# Designing a minibinder for a Calocera cornea cysteine proteinase

The target is a cysteine proteinase from the fungus Calocera cornea HHB12733, possibly just one domain of it. The site is mostly loops, including Y18, M20, I46, P47 and Q62, along with K54 on a strand and V141 and S142 on a helix.

Target sequence: MPLDAARIVPGLYLVLSYRMQKGTYHWLIVSTAEGVSPFCFHAAQIPGWHYERKIWDMARSQTSVIGVKIGEYIDANTVDAVLAPVPMSTPAEEGDVEFTCRIWVRAAIRHLHSLGMINCPNVDDLQAEANRLANLHAQDVSLGRFGGVYVSSFSA

Starting binder, 89 residues: NPPSLAELVAQLSPSQQAKVREQAILAHLAVPRGNPEFLARVLAGFDEMRREAPDPRSAEVFRQLRELFERLAERGPDAIEQEVNRAFQ

Structure prediction before any mutation:
């Protein structure tokens, strides 16, 4: 079962979706509002790491674990213009860690913040919040129960 | 011996491999939920890929993938995870 559509207000969201390995998630940014097509923005690994923007509705996806509102709604074309240039590589501030969808989303969030499009001064706090909330729901998803919709305490 | 997921996806394009991986994640979710209708819809996704396949070889691979995932679903979600890890590392 996807996320509860009645709890999804217009906004920019961090979404964590189900992966087979427990304790790990796929990370996406989602722009959604009433009457517009919802879009996700993420680093996809196949065929090799590349930026993907596509129509994707967290309220209809069977793999959604949580959606966390990180800011106000921004139209998909504006989000795409800002996020498409974010490199498919680990930025220097992450140190010597392997590039993943999560590392890309962390960079995307820092970039959105630097432009004033969201207010997320510490991406580590947002990550800890998102992982904690996803872990609360991961067992539920495995048992056929569904995830949650939240407003972030660390991004607006 | 029926072919493994790795052997089957090696015959597909990267974009087809990505679709198969996404379908495998859905199958992994469907098995513990115990919902035969949901599992049937997930398996029918391979039938759709077969119908849309650009050539007979890809169509045959998708037919074999449907049969593979029927067997894996009977074995349980750990069997699906093991096959995916071997194929997609």
């Amino acid at each position: 079962m996807p996320l509860d559509a009645a709890r999804i207000v217009p906004g920019l969201y961090l979404v964590l979706s189900y992966r087979m390995q427990k304790g790990t998630y796929h990370w996406l940014i989602v722009s959604t509002a009433e009457g517009v097509s919802p879009f996700c923005f993420h680093a996809a690994q196949i065929p090799g790491w590349h930026y993907e923007r596509k129509i994707w509705d967290m309220a209809r996806s069977q793999t959604s674990v949580i959606g966390v509102k990180i800011g106000e709604y921004i139209d998909a074309n504006t989000v795409d213009a800002v996020l498409a240039p974010v490199p498919m590589s680990t930025p220097a501030e992450e140190g010597d860690v392997e590039f993943t969808c999560r590392i890309w989303v962390r960079a995307a969030i820092r970039h959105l913040h630097s432009l004033g499009m969201i207010n997320c001064p510490n991406v580590d706090d947002l990550q800890a919040e998102a992982n904690r909330l996803a872990n609360l729901h991961a067992q539920d998803v495995s048992l056929g129960r569904f995830g949650g919709v939240y407003v972030s305490s660390f991004s607006a | 011996n029926p072919p493994s997921l790795a052997e089957l996806v090696a015959q597909l394009s990267p974009s087809q491999q990505a679709k198969v991986r996404e379908q495998a994640i859905l199958a992994h979710l469907a098995v513990p939920r115990g919902n035969p209708e949901f599992l049937a819809r997930v398996l029918a996704g391979f039938d759709e890929m077969r119908r849309e396949a650009p050539d007979p070889r890809s169509a045959e691979v998708f037919r074999q993938l449907r049969e593979l995932f029927e067997r894996l679903a009977e074995r349980g979600p750990d069997a699906i995870e093991q096959e995916v890890n071997r194929a997609f590392q």

The binder meets the site mainly through helix 2, with help from helices 3 and 5. All structures and binding outcomes here are computed, not measured. Each mutant is made from, and compared with, the best design so far, called the current lead.

## A18F/F88Y

True or false: relative to the starting design, A18F/F88Y would favor binding.

False; it is predicted to disfavor binding. Binder A18 (helix 2) and F88 (helix 5) both rest against target I46. The replacements add a ring and a hydroxyl, which may crowd that spot. The mutant yields no reliable complex, and neither replacement can be singled out.

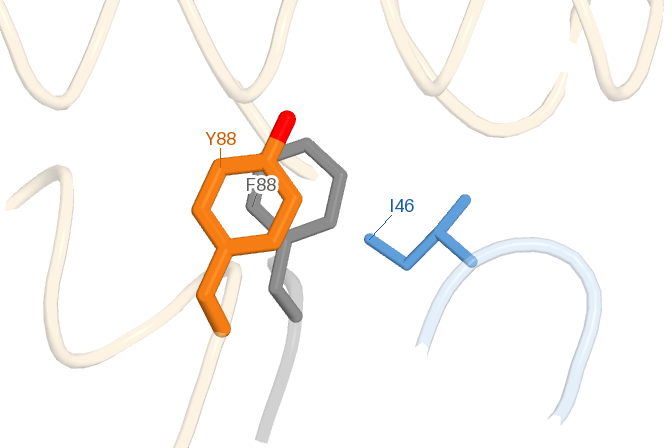
F88Y near target I46, overlaid on the earlier design's pose, with the old side chain gray, the new one orange and target residues blue. The close-ups each come from a single predicted structure, whose polar contacts are dashed; only those that persist from model to model count as bonds in the text.

## L26H/L29Y

Does L26H/L29Y weaken or strengthen binding?

It weakens predicted binding. On helix 2, L26 grazes target Q62 and T63, while L29 sits against target Y18 and V141. Polar rings may fit poorly where these leucines lie, but the mutant's placement is too uncertain to tell.

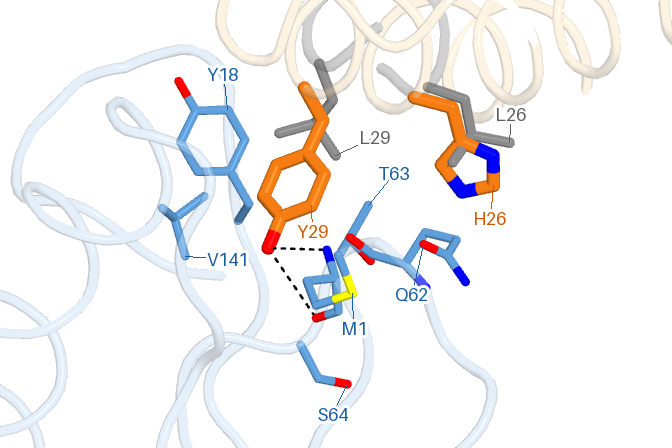
L29Y and L26H with target Y18, Q62, T63 and V141.

## P14G/P32R

How would P14G/P32R change the binder's engagement with the target?

It strengthens modelled engagement. Binder P14 leans on target P47, whereas glycine only brushes I46 and P47. Position 32 goes from skimming target S142 to skimming both Y18 and S142, and binder L29 picks up target Q62.

These light contacts explain little. Removing two prolines, which lack a backbone NH for helical hydrogen bonding, may let helix 2 settle better. Both replacements are carried forward.

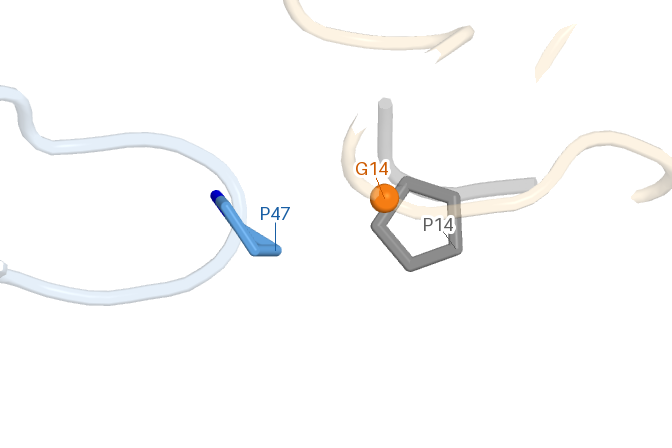
P14G beside target P47.

## A24V/R33K

True or false: A24V/R33K would improve binding over the current lead.

False; predicted binding is far worse. On helix 2, A24 hardly reaches target M20. R33 hydrogen-bonds to target Q62 and the V141 backbone, and lies against L143 and G144. Lysine keeps the charge but may not reproduce those bonds, and valine is a poorer helix former than alanine. With no dependable pose, the cause stays open.

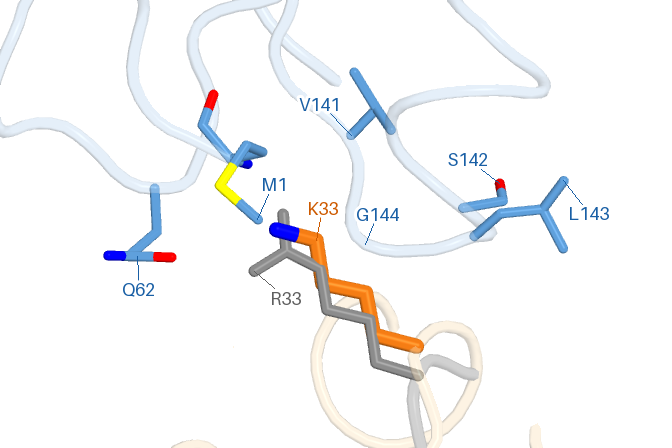
R33K with target Q62, V141, L143 and G144.

## L26I/E81P

Is binding weaker or stronger with L26I/E81P?

Much weaker, by prediction. Binder L26 has only glancing contact with target Q62 and T63, while E81 on helix 5 lies against target M20. Proline shortens that side chain and could distort the helix. This is an inference, since the mutant has no convincing docked position.

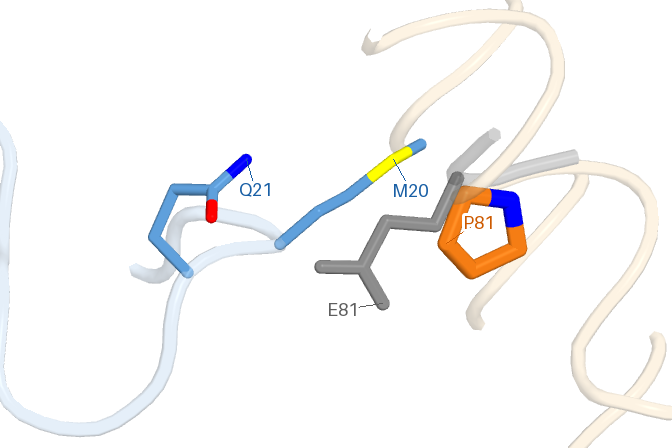
E81P near target M20 and Q21.

## H28W/R33N

What would H28W/R33N do to engagement?

It sharply weakens computed engagement. H28 on helix 2 hydrogen-bonds to target Y18 and touches M20, a snug arrangement that tryptophan may be too large to keep. Asparagine may be too short to reach the target V141 backbone as binder R33 does. No trustworthy complex emerges, and either replacement could be responsible.

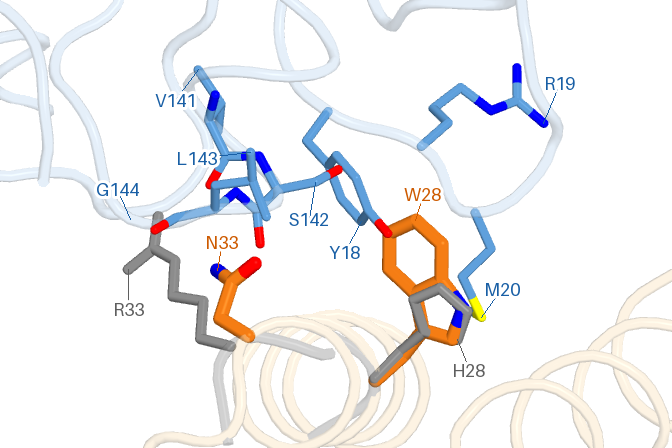
R33N and H28W overlaid on the earlier design's pose, with target Y18, M20, V141 and G144.

## E48Q

True or false: E48Q would favor binding.

False; predicted binding is about the same. Position 48 on helix 3 makes no lasting target contact as either residue. Elsewhere, binder E22 loses a salt bridge to target K54 at no evident cost, hinting that the bridge matters little. The current lead stays.

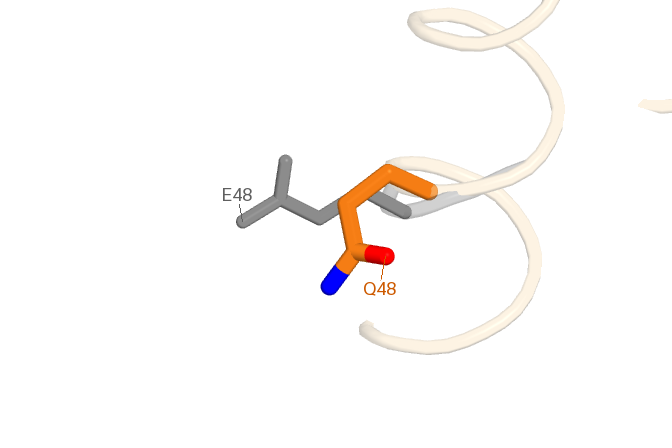
E48Q, with no target residue near enough to be drawn.

## A24Y/L26N

Does A24Y/L26N weaken or strengthen binding?

It weakens modelled binding. Binder Y24, like the alanine, only grazes target M20, and N26, like the leucine, only grazes target Q62 and T63. Binder L29, however, loses target Q62. The ring gains nothing visible and asparagine suits helices poorly, so a small shift in helix 2 is one possible cause.

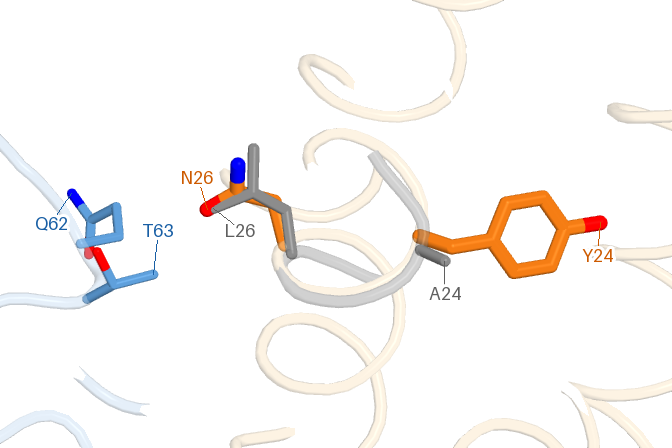
L26N and A24Y, shown with target Q62 and T63.

## G14Y/L29N

How would G14Y/L29N change engagement?

It greatly weakens predicted engagement. Tyrosine adds bulk where binder G14 skims target I46 and P47. Asparagine puts a short, polar group where binder L29 nestles against target Y18 and Q62. Losing that nonpolar contact is a plausible cost, but the pose is unreliable and the two effects cannot be separated.

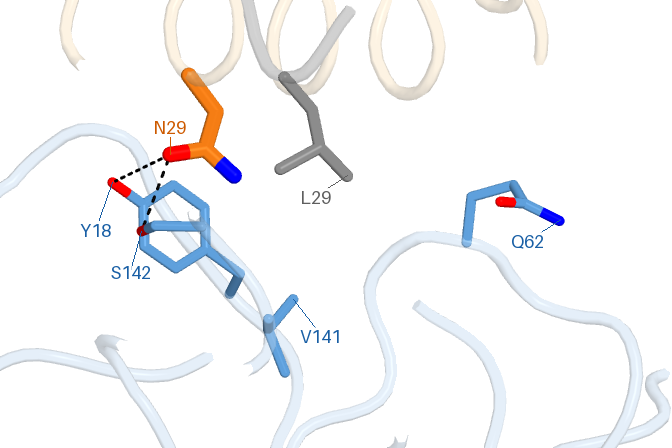
L29N with target Y18, Q62, V141 and S142.

## L29M

True or false: L29M would favor binding relative to the current lead.

False; it is expected to disfavor binding. Binder M29 keeps leucine's contacts with target Y18 and Q62 and even adds T63 and V141, so the contacts do not explain the decline. Leucine's branched shape may fit better than a flexible methionine, in keeping with the poorer mutants carrying Y29 or N29.

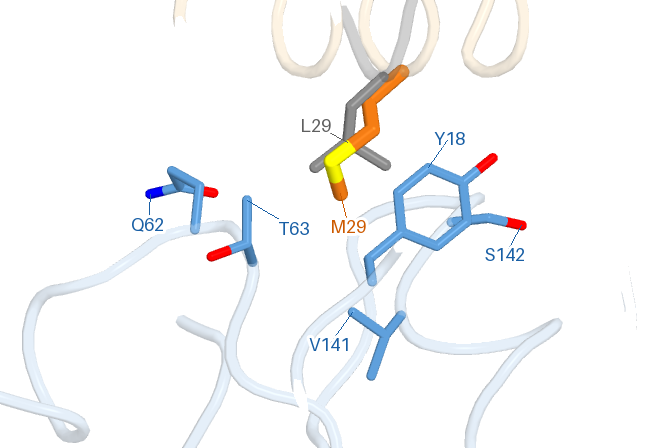
L29M among target Y18, Q62, T63 and V141.

## E22D/A44S

Does E22D/A44S loosen or tighten binding?

It tightens predicted binding. On helix 2, the E22 salt bridge to target K54 gives way to a faint contact from the shorter aspartate. Position 44 on helix 3 has no consistent target contact before or after. The contacts do not account for the gain, though the bridge again looks dispensable. Both replacements join the current lead.

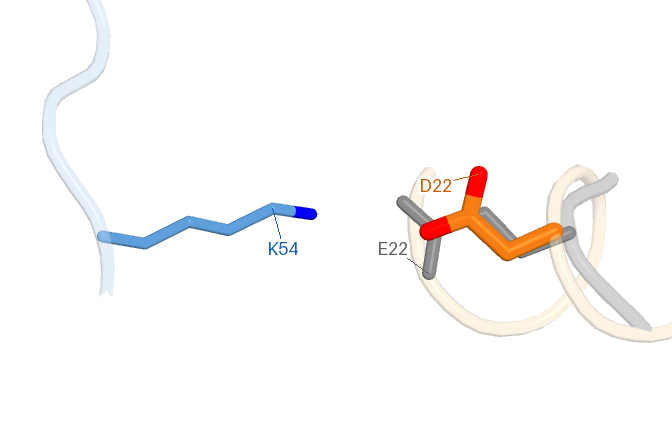
E22D beside target K54.

## R33Q

How would R33Q alter engagement?

It strengthens computed engagement. Binder Q33 gives up arginine's hydrogen bond to target Q62 but keeps the one to the V141 backbone. It still touches target G144 and adds S142, while binder L29 regains target V141.

A positive charge is evidently unnecessary here. Glutamine may offer the right reach and geometry for the backbone bond, which would also fit the poor results with K33 and N33, although each had a partner replacement. R33Q is kept.

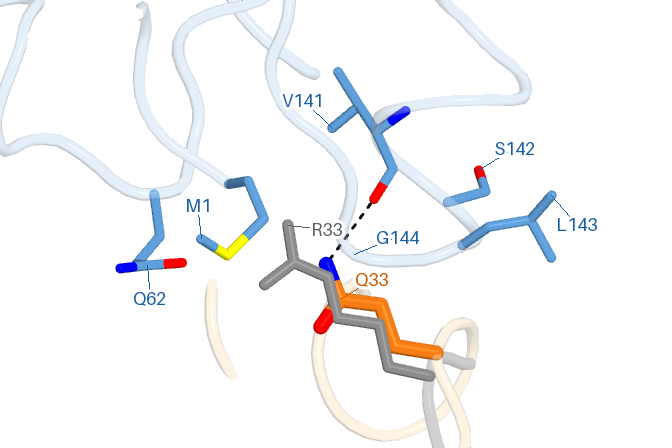
R33Q with target Q62, V141, S142 and G144.

## Q33F

True or false: Q33F would favor binding.

False; it is predicted to disfavor binding strongly. Binder Q33 bonds to the target V141 backbone and lies along S142 and G144. Phenylalanine's side chain cannot make that hydrogen bond, and its ring may crowd the site. No credible pose remains, suggesting that this position needs a slender polar group.

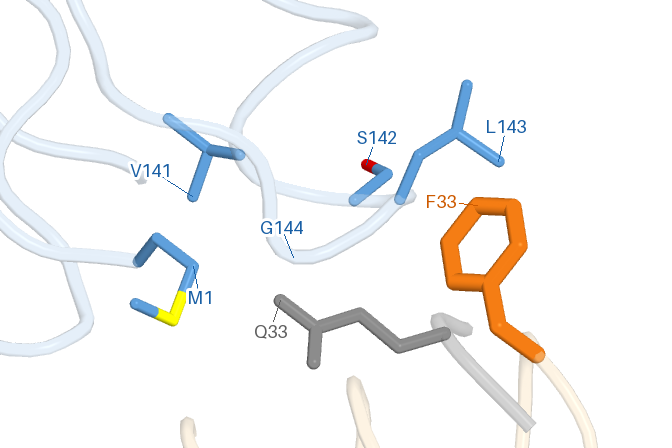
Q33F near target V141, S142 and G144.

## A18K/A24G

Does A18K/A24G weaken or strengthen binding?

It weakens modelled binding. Binder K18 keeps alanine's contact with target I46 and forms a salt bridge to target E52, but also approaches the positive target K54. Binder position 24 goes from no regular contact to brushing target M20. Charge repulsion, or glycine loosening helix 2, could outweigh the new bridge.

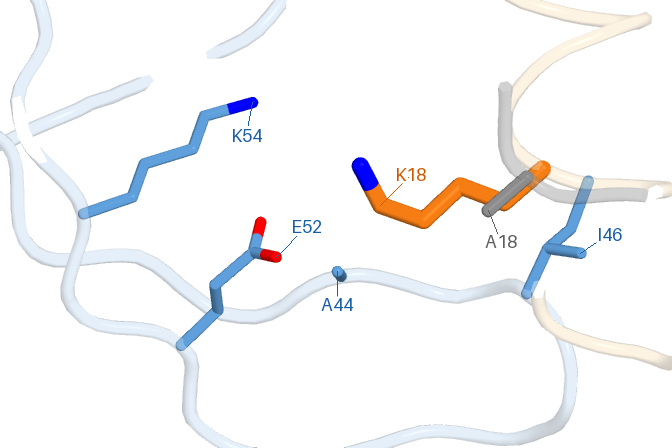
A18K with target I46, E52 and K54.

## L26I

How would L26I alone change engagement?

It leaves predicted engagement essentially unchanged. Binder L26 skims target Q62 and T63, isoleucine skims only T63, and binder Q33 gains contact with target L143. This edge position seems to accept either aliphatic shape. That points to E81P as the likelier problem in L26I/E81P, though the lead has changed since then. L26I is not kept.

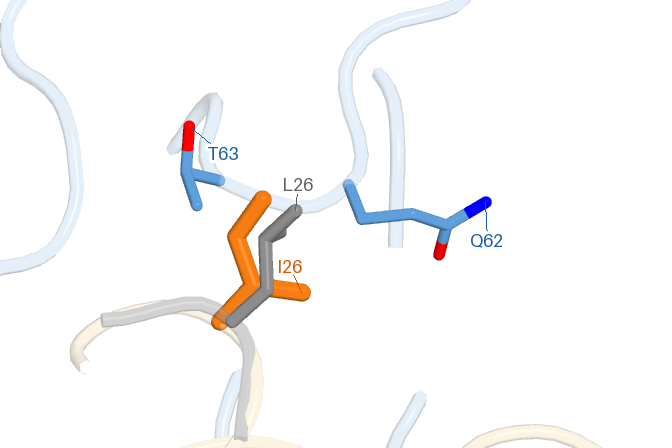
L26I beside target Q62 and T63.

## R21Y

True or false: relative to the current lead, R21Y would favor binding.

True; predicted binding improves greatly. R21 on helix 2 rests on target I46 but sits close to the like-charged target R19. Tyrosine keeps the I46 contact with a neutral ring, probably relieving repulsion. Binder I25 gains contact with target M20 and binder R32 settles against target Y18, while binder L29 loses target V141. R21Y is carried forward.

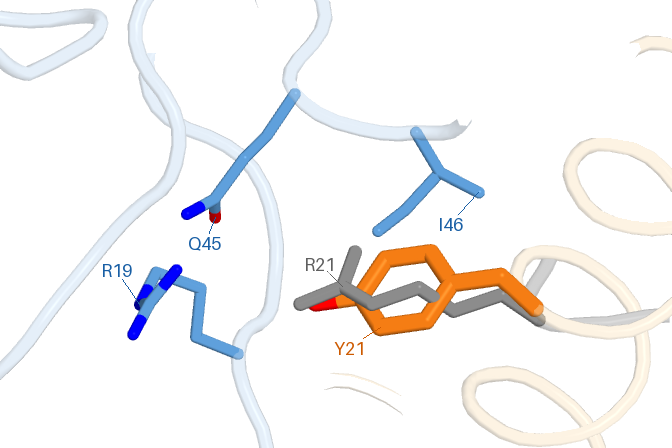
R21Y with target R19, Q45 and I46.

## The resulting design

The best design overall carries P14G/R21Y/E22D/P32R/R33Q/A44S. Its predicted binding is far better than the starting design's, and its interface is modelled with confidence.

Final sequence: NPPSLAELVAQLSGSQQAKVYDQAILAHLAVRQGNPEFLARVLSGFDEMRREAPDPRSAEVFRQLRELFERLAERGPDAIEQEVNRAFQ

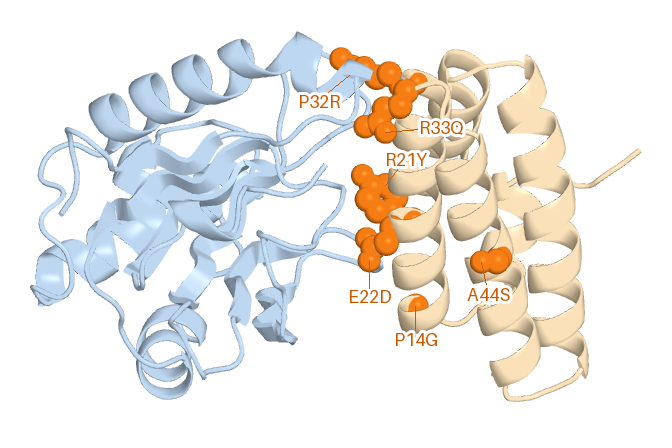
The whole final complex, with the target pale blue, the binder pale orange and side chains that differ from the start as orange spheres.

## What this target wants

The predictions favor nonpolar cover for the target's loops. Binder A18, Y21 and F88 gather around target I46, with a neutral ring preferred to arginine at 21, near target R19. Binder I25 spans target Y18 and M20, V84 adds to M20, and F38 meets target Q62, though none of these three was varied. Against target Y18, leucine is the best residue tried at binder position 29.

Polar contacts complete the modelled interface. Binder H28 hydrogen-bonds to target Y18, R32 to target S142, and E81 to target Q21. Glutamine is favored at binder position 33, where it reaches the target V141 backbone.

The predictions argue against phenylalanine at binder position 33, methionine at 29 and a positive charge at 21. Paired replacements suggest, less firmly, avoiding proline in the contacting helices, large or charged residues at 18, and extra bulk at 24 or 28. Added contacts and salt bridges do not by themselves improve predicted binding at this site.